# Swaps in an antibody Fv against an ASCH domain-containing protein

The target is an ASCH domain-containing protein from Pseudomonadota: MAVFFAKAISKDEASDAIVVSFGREWLKKIKEKEVSLVIRRRAPVKIEPRLMYMHFNYPYGAICARAKIESLEKISLNTALENAEQLSLTKEEISQYFGVLDDIYCYKVSGIVFSKKPITTSEFNSRLKYHPPQSFIVLSIKATIVLNEMWADVAAKAELYRD

The starting Fv (H: heavy, L: light, each numbered sequentially; target residues take no prefix): VH: EVQLVQSGAEVKKPGSSVKVSCKASGYIFRGYNINWVRQAPGQGLEWMGEIKTYDGETFYAQKFQGRVTITADKSTSTAYMELSSLRSEDTAVYYCARPNIVLAFYGAMVYWGQGTTVTVSS VL: DIQMTQSPSSLSASVGDRVTITCRISENIKNYLAWYQQKPGKAPKLLIYAASKLADGVPSRFSGSGSGTDFTLTISSLQPEDFATYYCQHGRKTPLTFGQGTKLEIK

Co-folded model of the target and the binder:
């Protein structure tokens, strides 16, 4: 008799899209400067992220941009300090945020697209249970589909073809 | 940790082709240029070309244009360099190399494969 | 192609000596200059990038200077493990090119 095997729940529900939180000052900085590197203490280890939705903290409380993730790699504190200008940070800011023993994860991003209208936490929650991350979250496939649809409604016309 | 592991040594006849592989592993995601550099016995380093693993765009040194093909397979994190119409002058150690995320900006290569010896003899 | 000329092509020195190797470039490459060390049978090891920035794990006795067309690698106090061949490399644009190399030998 053939035995029916129930498979363990797979982690393939995770997509390659993430949401990353930024302080309020970064919305202007990203619009005004060519920001290509983003550093964080933590990053996903089980997936290779390809798409970053950018959430901006109070007073925005919303996703206002997204970018392609070209790469993600751990870097040393020495490398970060020697290249502070490329990171759009001062050496003091890097030293205050990272300790000698902290991991530093560096995302290289490109093709930053700004929404015409922010996707607020409230609006996203109306379609899918969602809380803004302290640092980042990996979106499920379902959440990614929902957010991609909402993004298509608010994206600038040209950015839809740069994907 | 990052590793670039290359395929083994090869002995080839003039006029044939060789395809060297370079498999990347470690806590590293896609998006790095993979460079190929060769070194003939007793000679200096010679850049052959690169591939942007993100989109597959390639750039070759003029000396190798038409004879070299560099490819990448994202699903296996492996780059390949194929050199055709081999001559005795192509006897060399062939290296793959890549930058890290910051060093890519400067065109500097921090991770190197162990090298693959290709010997072309009649 | 951007031509790179290293000087000297070979050099004899003793442990403890200060050594200077130069790289002259056929056009302005800003600070897009790297220095590598290579020992026989081994892959090159990155020492310096962006003309003057020390790569991770490289001893502080190594330093780089220069910009534009003239660059210098300095080893402030030679150690036994420093006897090797040194290459400069530009990263300004493709094609990338290497200098001819400088062989540093024990006197």
């Amino acid at each position: 008799m053939a035995v029916f095997f129930a498979k363990a729940i797979s982690k393939d529900e995770a997509s390659d899209a993430i949401v990353v939180s930024f302080g309020r000052e970064w919305l202007k900085k990203i619009k005004e400067k060519e920001v290509s590197l983003v550093i964080r203490r933590r990053a996903p280890v089980k997936i290779e992220p390809r798409l970053m939705y950018m959430h901006f903290n109070y007073p925005y409380g919303a996703i206002c941009a997204r970018a392609k993730i070209e790469s993600l790699e751990k870097i040393s504190l020495n490398t970060a300090l020697e290249n502070a200008e490329q990171l759009s940070l001062t050496k003091e800011e890097i030293s205050q945020y990272f300790g000698v023993l902290d991991d530093i994860y560096c995302y290289k991003v490109s093709g930053i697209v700004f929404s015409k209208k922010p996707i607020t936490t409230s609006e996203f929650n109306s379609r899918l249970k969602y809380h803004p991350p302290q640092s980042f979250i990996v979106l499920s496939i379902k959440a990614t589909i929902v957010l991609n649809e909402m993004w298509a409604d608010v994206a600038a016309k040209a950015e839809l073809y740069r994907d | 940790e990052v590793q670039l592991v290359q395929s083994g040594a090869e002995v080839k006849k003039p006029g044939s082709s060789v395809k060297v592989s370079c498999k990347a592993s470690g806590y590293i995601f896609r998006g790095y240029n993979i460079n190929w550099v060769r070194q003939a016995p007793g000679q200096g380093l010679e850049w052959m070309g690169e591939i942007k693993t993100y989109d597959g765009e390639t750039f070759y040194a003029q000396k190798f244009q038409g004879r070299v093909t560099i490819t990448a397979d994202k699903s296996t994190s492996t780059a390949y360099m194929e050199l055709s119409s081999l001559r005795s002058e192509d006897t060399a150690v062939y290296y793959c190399a890549r930058p890290n995320i910051v060093l890519a900006f400067y065109g500097a290569m921090v991770y190197w494969g162990q090298g693959t010896t290709v010997t072309v003899s009649s | 192609d951007i031509q790179m000329t290293q000087s000297p092509s070979s050099l004899s020195a003793s442990v403890g000596d200060r050594v200077t190797i130069t790289c002259r470039i056929s056009e302005n490459i800003k600070n897009y200059l790297a220095w590598y060390q290579q020992k026989p049978g081994k892959a090159p090891k990155l020492l310096i990038y962006a003309a003057s920035k020390l790569a991770d794990g490289v001893p502080s006795r190594f330093s780089g200077s220069g910009s534009g067309t003239d660059f210098t690698l300095t080893i402030s106090s030679l150690q036994p493990e420093d006897f090797a061949t040194y290459y400069c490399q530009h990263g300004r644009k493709t094609p990338l090119t290497f200098g001819q190399g400088t062989k540093l030998e024990i006197k």

All structures and changes in binding here come from prediction, not measurement.

## CDR-H3 and the light chain

The first variant, H:Y106I, is strongly disfavored by the calculation. H:Y106 only grazes N83 and Q86, yet with isoleucine the Fv cannot be placed reliably. Such light contacts don't explain the loss; perhaps the ring supports the shape of CDR-H3.

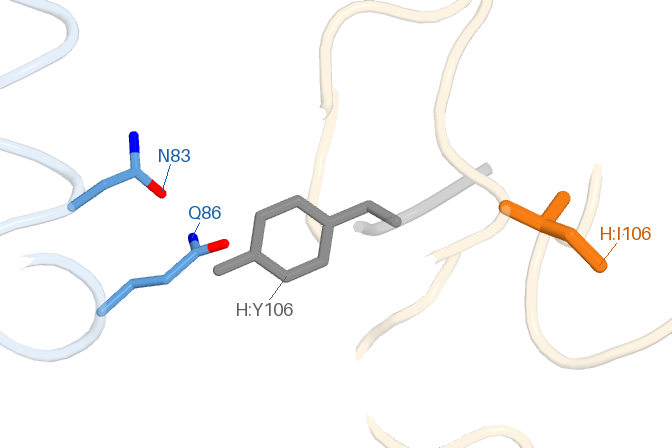
H:Y106I near N83 and Q86, overlaid on the template's pose, with the old side chain gray, the new one orange and target residues blue. Each close-up shows one of several predicted models, with close polar atoms joined by dashes; only those that persist from model to model count as bonds in the text.

With H:I28V, H:N100S and H:F105D together, predicted affinity is much lower. H:I28 and H:N100 are marginal contacts in the template, whereas H:F105 rests against Q86. Trading that ring for a small acid is a plausible cause, but the variant's pose is uncertain and no swap is isolated.

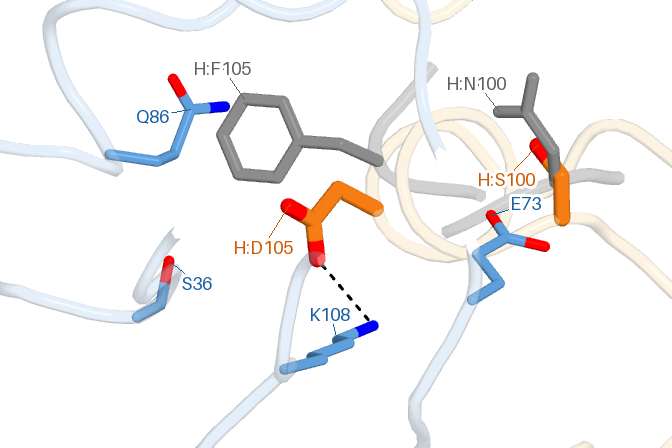
H:F105D and H:N100S with E73, Q86 and K108.

Combining H:I28A, L:Y49E and L:K53S is predicted to be very damaging. In the template, L:Y49 and L:K53 both hydrogen-bond to N83, and the lysine also reaches the E82 backbone. Adding an acid and removing a base probably suits this acidic helix poorly, though no dependable pose emerges to confirm it.

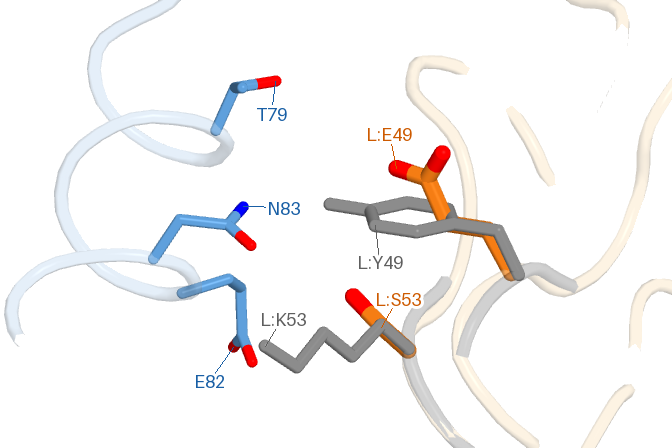
L:K53S and L:Y49E near T79, E82 and N83, overlaid on the template's pose.

## The heavy-chain loops along the strands

The pair H:R30Y and H:I101V is favored by the calculation and becomes the template. H:Y30 lies against E48 and R50, giving up the arginine's hydrogen bond to the P49 backbone but removing a positive charge beside R50. The smaller H:V101 keeps the backbone bond to E73 and contact with C106 and K108, while letting go of S71 and Y107. Charge relief might contribute, but the two swaps cannot be separated.

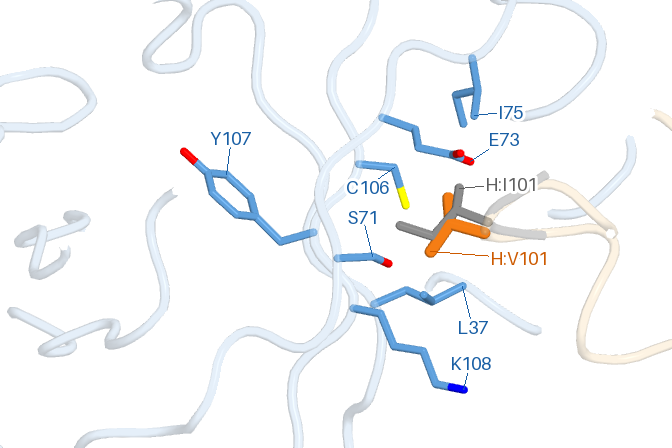
H:I101V among S71, E73, C106, Y107 and K108.

H:Y30F plus H:L103R lowers predicted affinity sharply, leaving no trustworthy pose. The first removes only a hydroxyl from the ring near E48 and R50; the second puts a long, charged side chain where leucine brushes T79. The latter is the bigger chemical change, but either could be responsible.

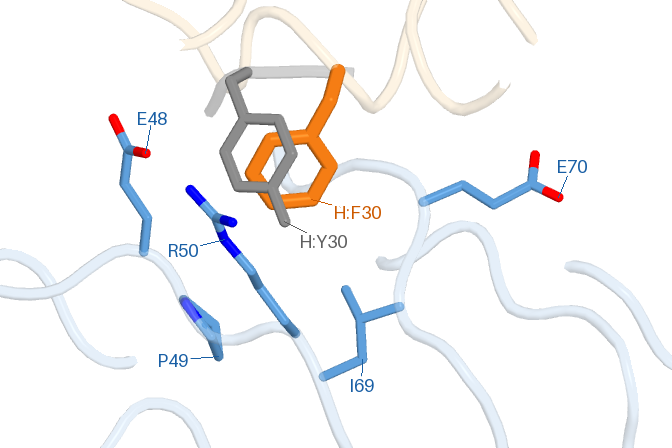
H:Y30F beside E48, P49 and R50, overlaid on the template's pose.

The calculation also heavily disfavors H:N100R with L:L54P. The original residues only skim E73 and N78, respectively, and the variant has no reliable placement. Arginine may crowd CDR-H3, or proline may distort CDR-L2.

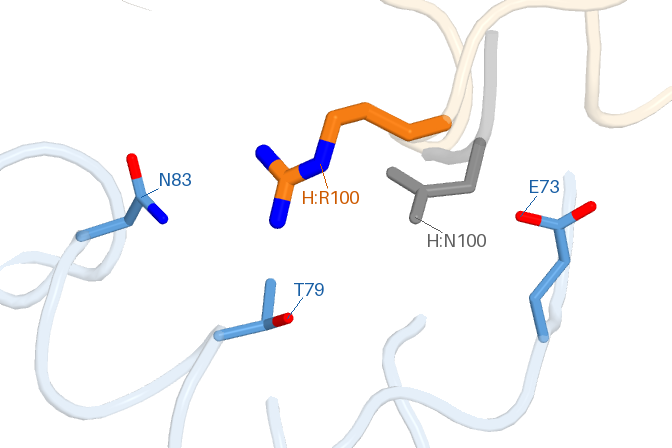
H:N100R near E73, T79 and N83, overlaid on the template's pose.

H:F29R alone is predicted to be advantageous and is carried forward. The phenylalanine lies against L72 and pairs with its backbone. Arginine no longer shows that pairing, but stays against L72 and adds a hydrogen bond to the I47 backbone. Its long stem seems to supply the nonpolar contact while its tip reaches a polar group that phenylalanine cannot use.

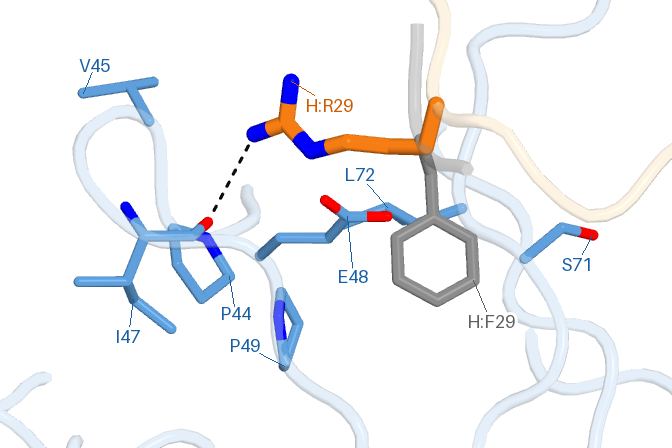
H:F29R with V45, I47, E48, P49 and L72.

## CDR-L2 and the heavy-chain loops

For H:N100S with L:D56N, predicted affinity is far lower. L:D56 hydrogen-bonds to S76 and N78 at the start of the helix, whereas asparagine merely brushes them. A carboxylate is the stronger acceptor and generally suits a helix's amino end. H:S100 also loses faint contacts with I75 and T79, so the blame may be shared.

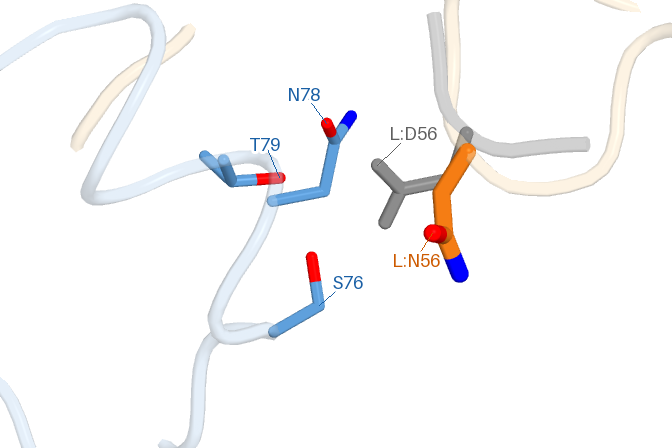
L:D56N next to S76, N78 and T79.

The single swap H:Y27P is disfavored by the calculation. The tyrosine hydrogen-bonds to the P44 backbone and lies across L72, E73, K74 and Y105. Proline has neither the reach nor the hydroxyl, and makes no lasting contact. H:Y30 picks up L72, apparently without making up the difference.

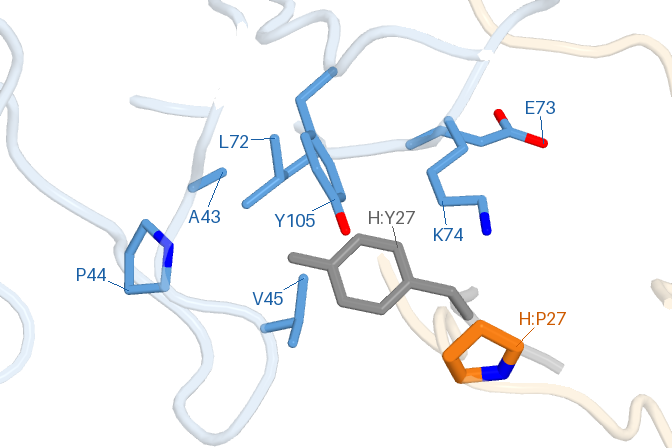
H:Y27P with P44, L72, E73, K74 and Y105.

H:G31N, H:V101E and H:V102L together are predicted to be highly damaging. The pose shifts, and H:N31 loses glycine's light touch on E70 and S71. H:E101 gains a hydrogen bond to S71, but leaves C106 and brings its negative charge close to E73, a likely penalty. H:L102 extends to Q86 and L87, while L:K53 loses its bond to N83.

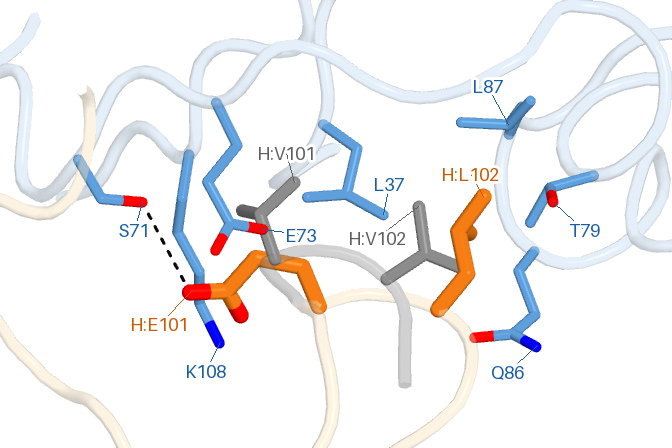
H:V102L and H:V101E with S71, E73, Q86, L87 and K108.

On its own, H:N100K gives much lower predicted affinity. Lysine settles against I75, which asparagine only grazes, but forms no salt bridge with nearby E73. Meanwhile H:Y27 loses K74 and L:D56 loses its bond to N78. This suggests that the position helps arrange the surrounding interface despite making little contact itself.

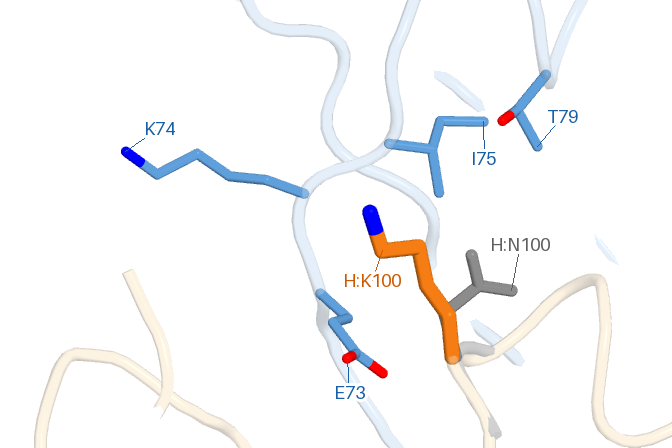
H:N100K near E73, K74, I75 and T79.

## CDR-H1 and the residues around E73

The calculation favors H:Y30R, H:R98K and H:V101I together, making this variant the template. Two of these swaps restore starting residues, now alongside H:R29. Where H:Y30 has become a glancing contact, H:R30 hydrogen-bonds with E48 and spreads over P49, R50, I69, E70 and S71, despite the like charge of R50. H:I101 regains S71 and Y107, and H:K98 preserves the salt bridge to E73.

H:R29 and H:G31 also gain backbone pairings with L72 and E70. No single swap can take the credit, but the best choices at H:30 and H:101 appear to depend on their neighbors.

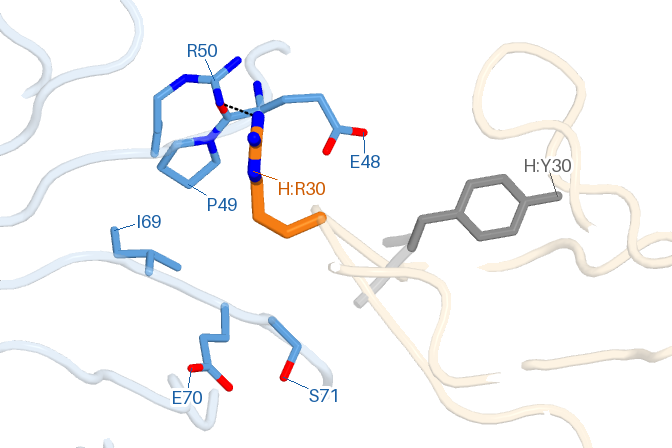
H:Y30R with E48, P49, R50, I69, E70 and S71.

Predicted affinity is lower with H:R29V, H:D55T and H:K98R. Valine keeps the L72 backbone pairing but cannot make the arginine's hydrogen bonds to the V45 and I47 backbones, and H:R30 loses P49, I69 and E70. H:55 has no persistent contact either way, and H:98 still bridges to E73, so H:29 is the likeliest cause.

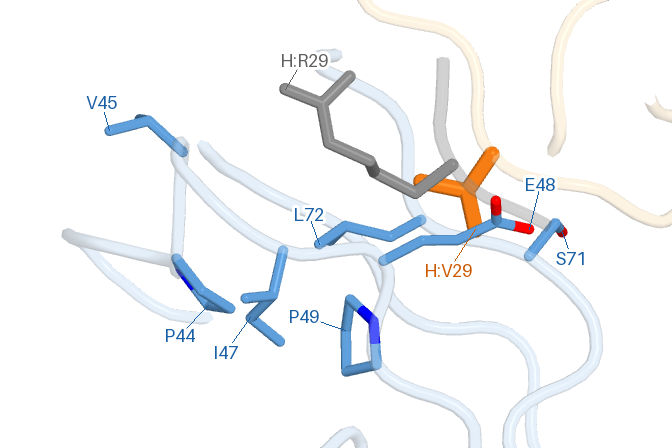
H:R29V with V45, I47, E48, S71 and L72.

H:R29Y with H:N100T is predicted to be damaging. Tyrosine covers E48, P49 and L72 as arginine does, but lacks its hydrogen bonds to V45, I47 and L72. H:T100 only skims E73, and H:R30 again loses P49 and I69. Bulk alone seems not to replace H:R29, although the threonine may also cost something.

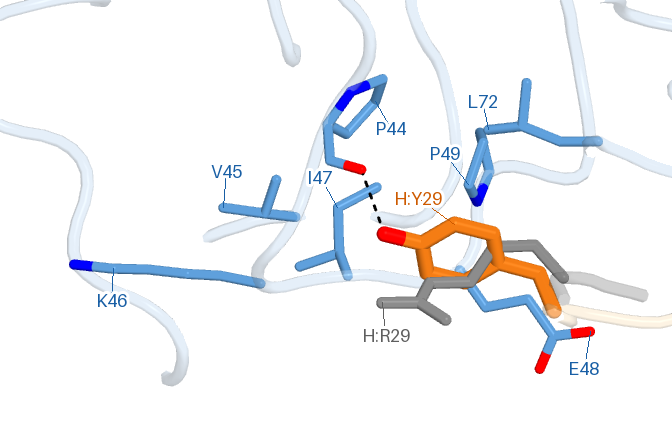
H:R29Y with V45, I47, E48, P49 and L72.

The combination of H:Y27G, H:R29Y and L:Y49D is strongly disfavored by the calculation, and its pose is unresolved. It removes the ring lying between P44 and Y105, the arginine that bonds to the V45–I47 loop, and a tyrosine bonded to N83. Weakening both ends of the interface at once probably leaves too little to hold it.

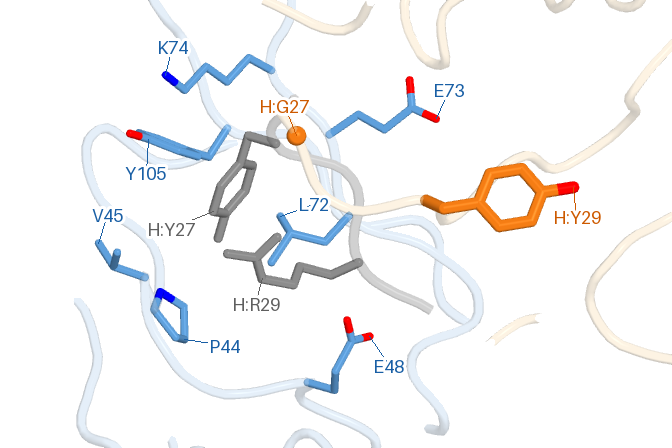
H:R29Y and H:Y27G near P44, V45, L72 and Y105, overlaid on the template's pose.

## CDR-H3 against the helices

H:V102L is predicted to be tolerated, with about the same affinity, and the template stays unchanged. Leucine keeps I75 and T79, reaches L37 and L87, and adds a backbone hydrogen bond to Q86. However, it gives up N83, as does L:K53, so gains and losses may cancel. This hints that the leucine is not the main problem in the earlier variant containing H:V101E.

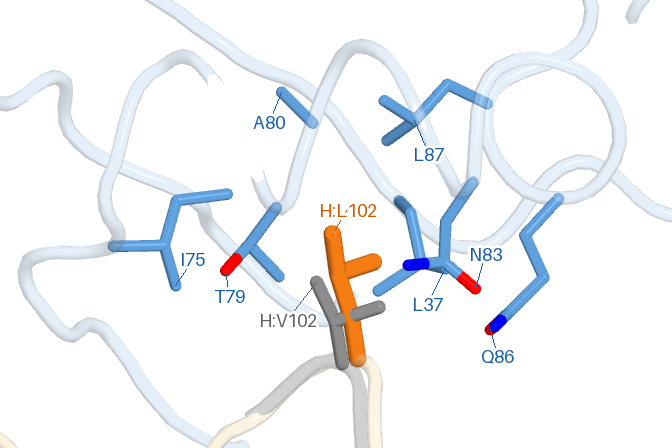
H:V102L among L37, I75, T79, N83, Q86 and L87.

## What this target wants

The best design differs from the start only by H:F29R and H:R98K, and has much higher predicted affinity and a confidently modelled interface: VH: EVQLVQSGAEVKKPGSSVKVSCKASGYIRRGYNINWVRQAPGQGLEWMGEIKTYDGETFYAQKFQGRVTITADKSTSTAYMELSSLRSEDTAVYYCAKPNIVLAFYGAMVYWGQGTTVTVSS VL: DIQMTQSPSSLSASVGDRVTITCRISENIKNYLAWYQQKPGKAPKLLIYAASKLADGVPSRFSGSGSGTDFTLTISSLQPEDFATYYCQHGRKTPLTFGQGTKLEIK

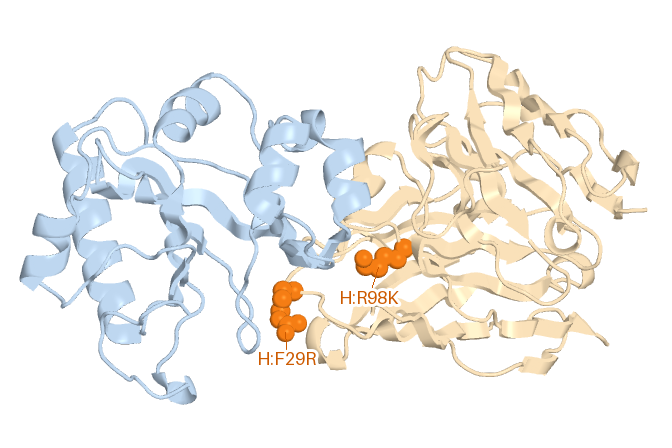
The final complex, with the target pale blue, the Fv pale orange and side chains that differ from the start as orange spheres.

Along the P44–R50 loop and the neighboring strand, the predictions favor tyrosine at H:27 and arginine at H:29, both combining nonpolar contact with hydrogen bonds to the target's backbone. In that setting, H:R30 fits well and H:G31 pairs with E70.

Around E73, they favor a positive residue at H:98, a branched hydrophobic one at H:101, and valine or leucine at H:102. On the helical side, the favored designs keep H:F105 against Q86, L:Y49 and L:K53 bonded to N83, the latter also bridging to E85, and L:D56 at S76 and N78. Much of this evidence comes from combined swaps.

The calculations argue against losing the H:27 ring and, less directly, against acids near E73 or the acidic helix. They also favor keeping H:N100 and H:Y106, where even a single swap is predicted to be very costly despite how little these residues touch the target.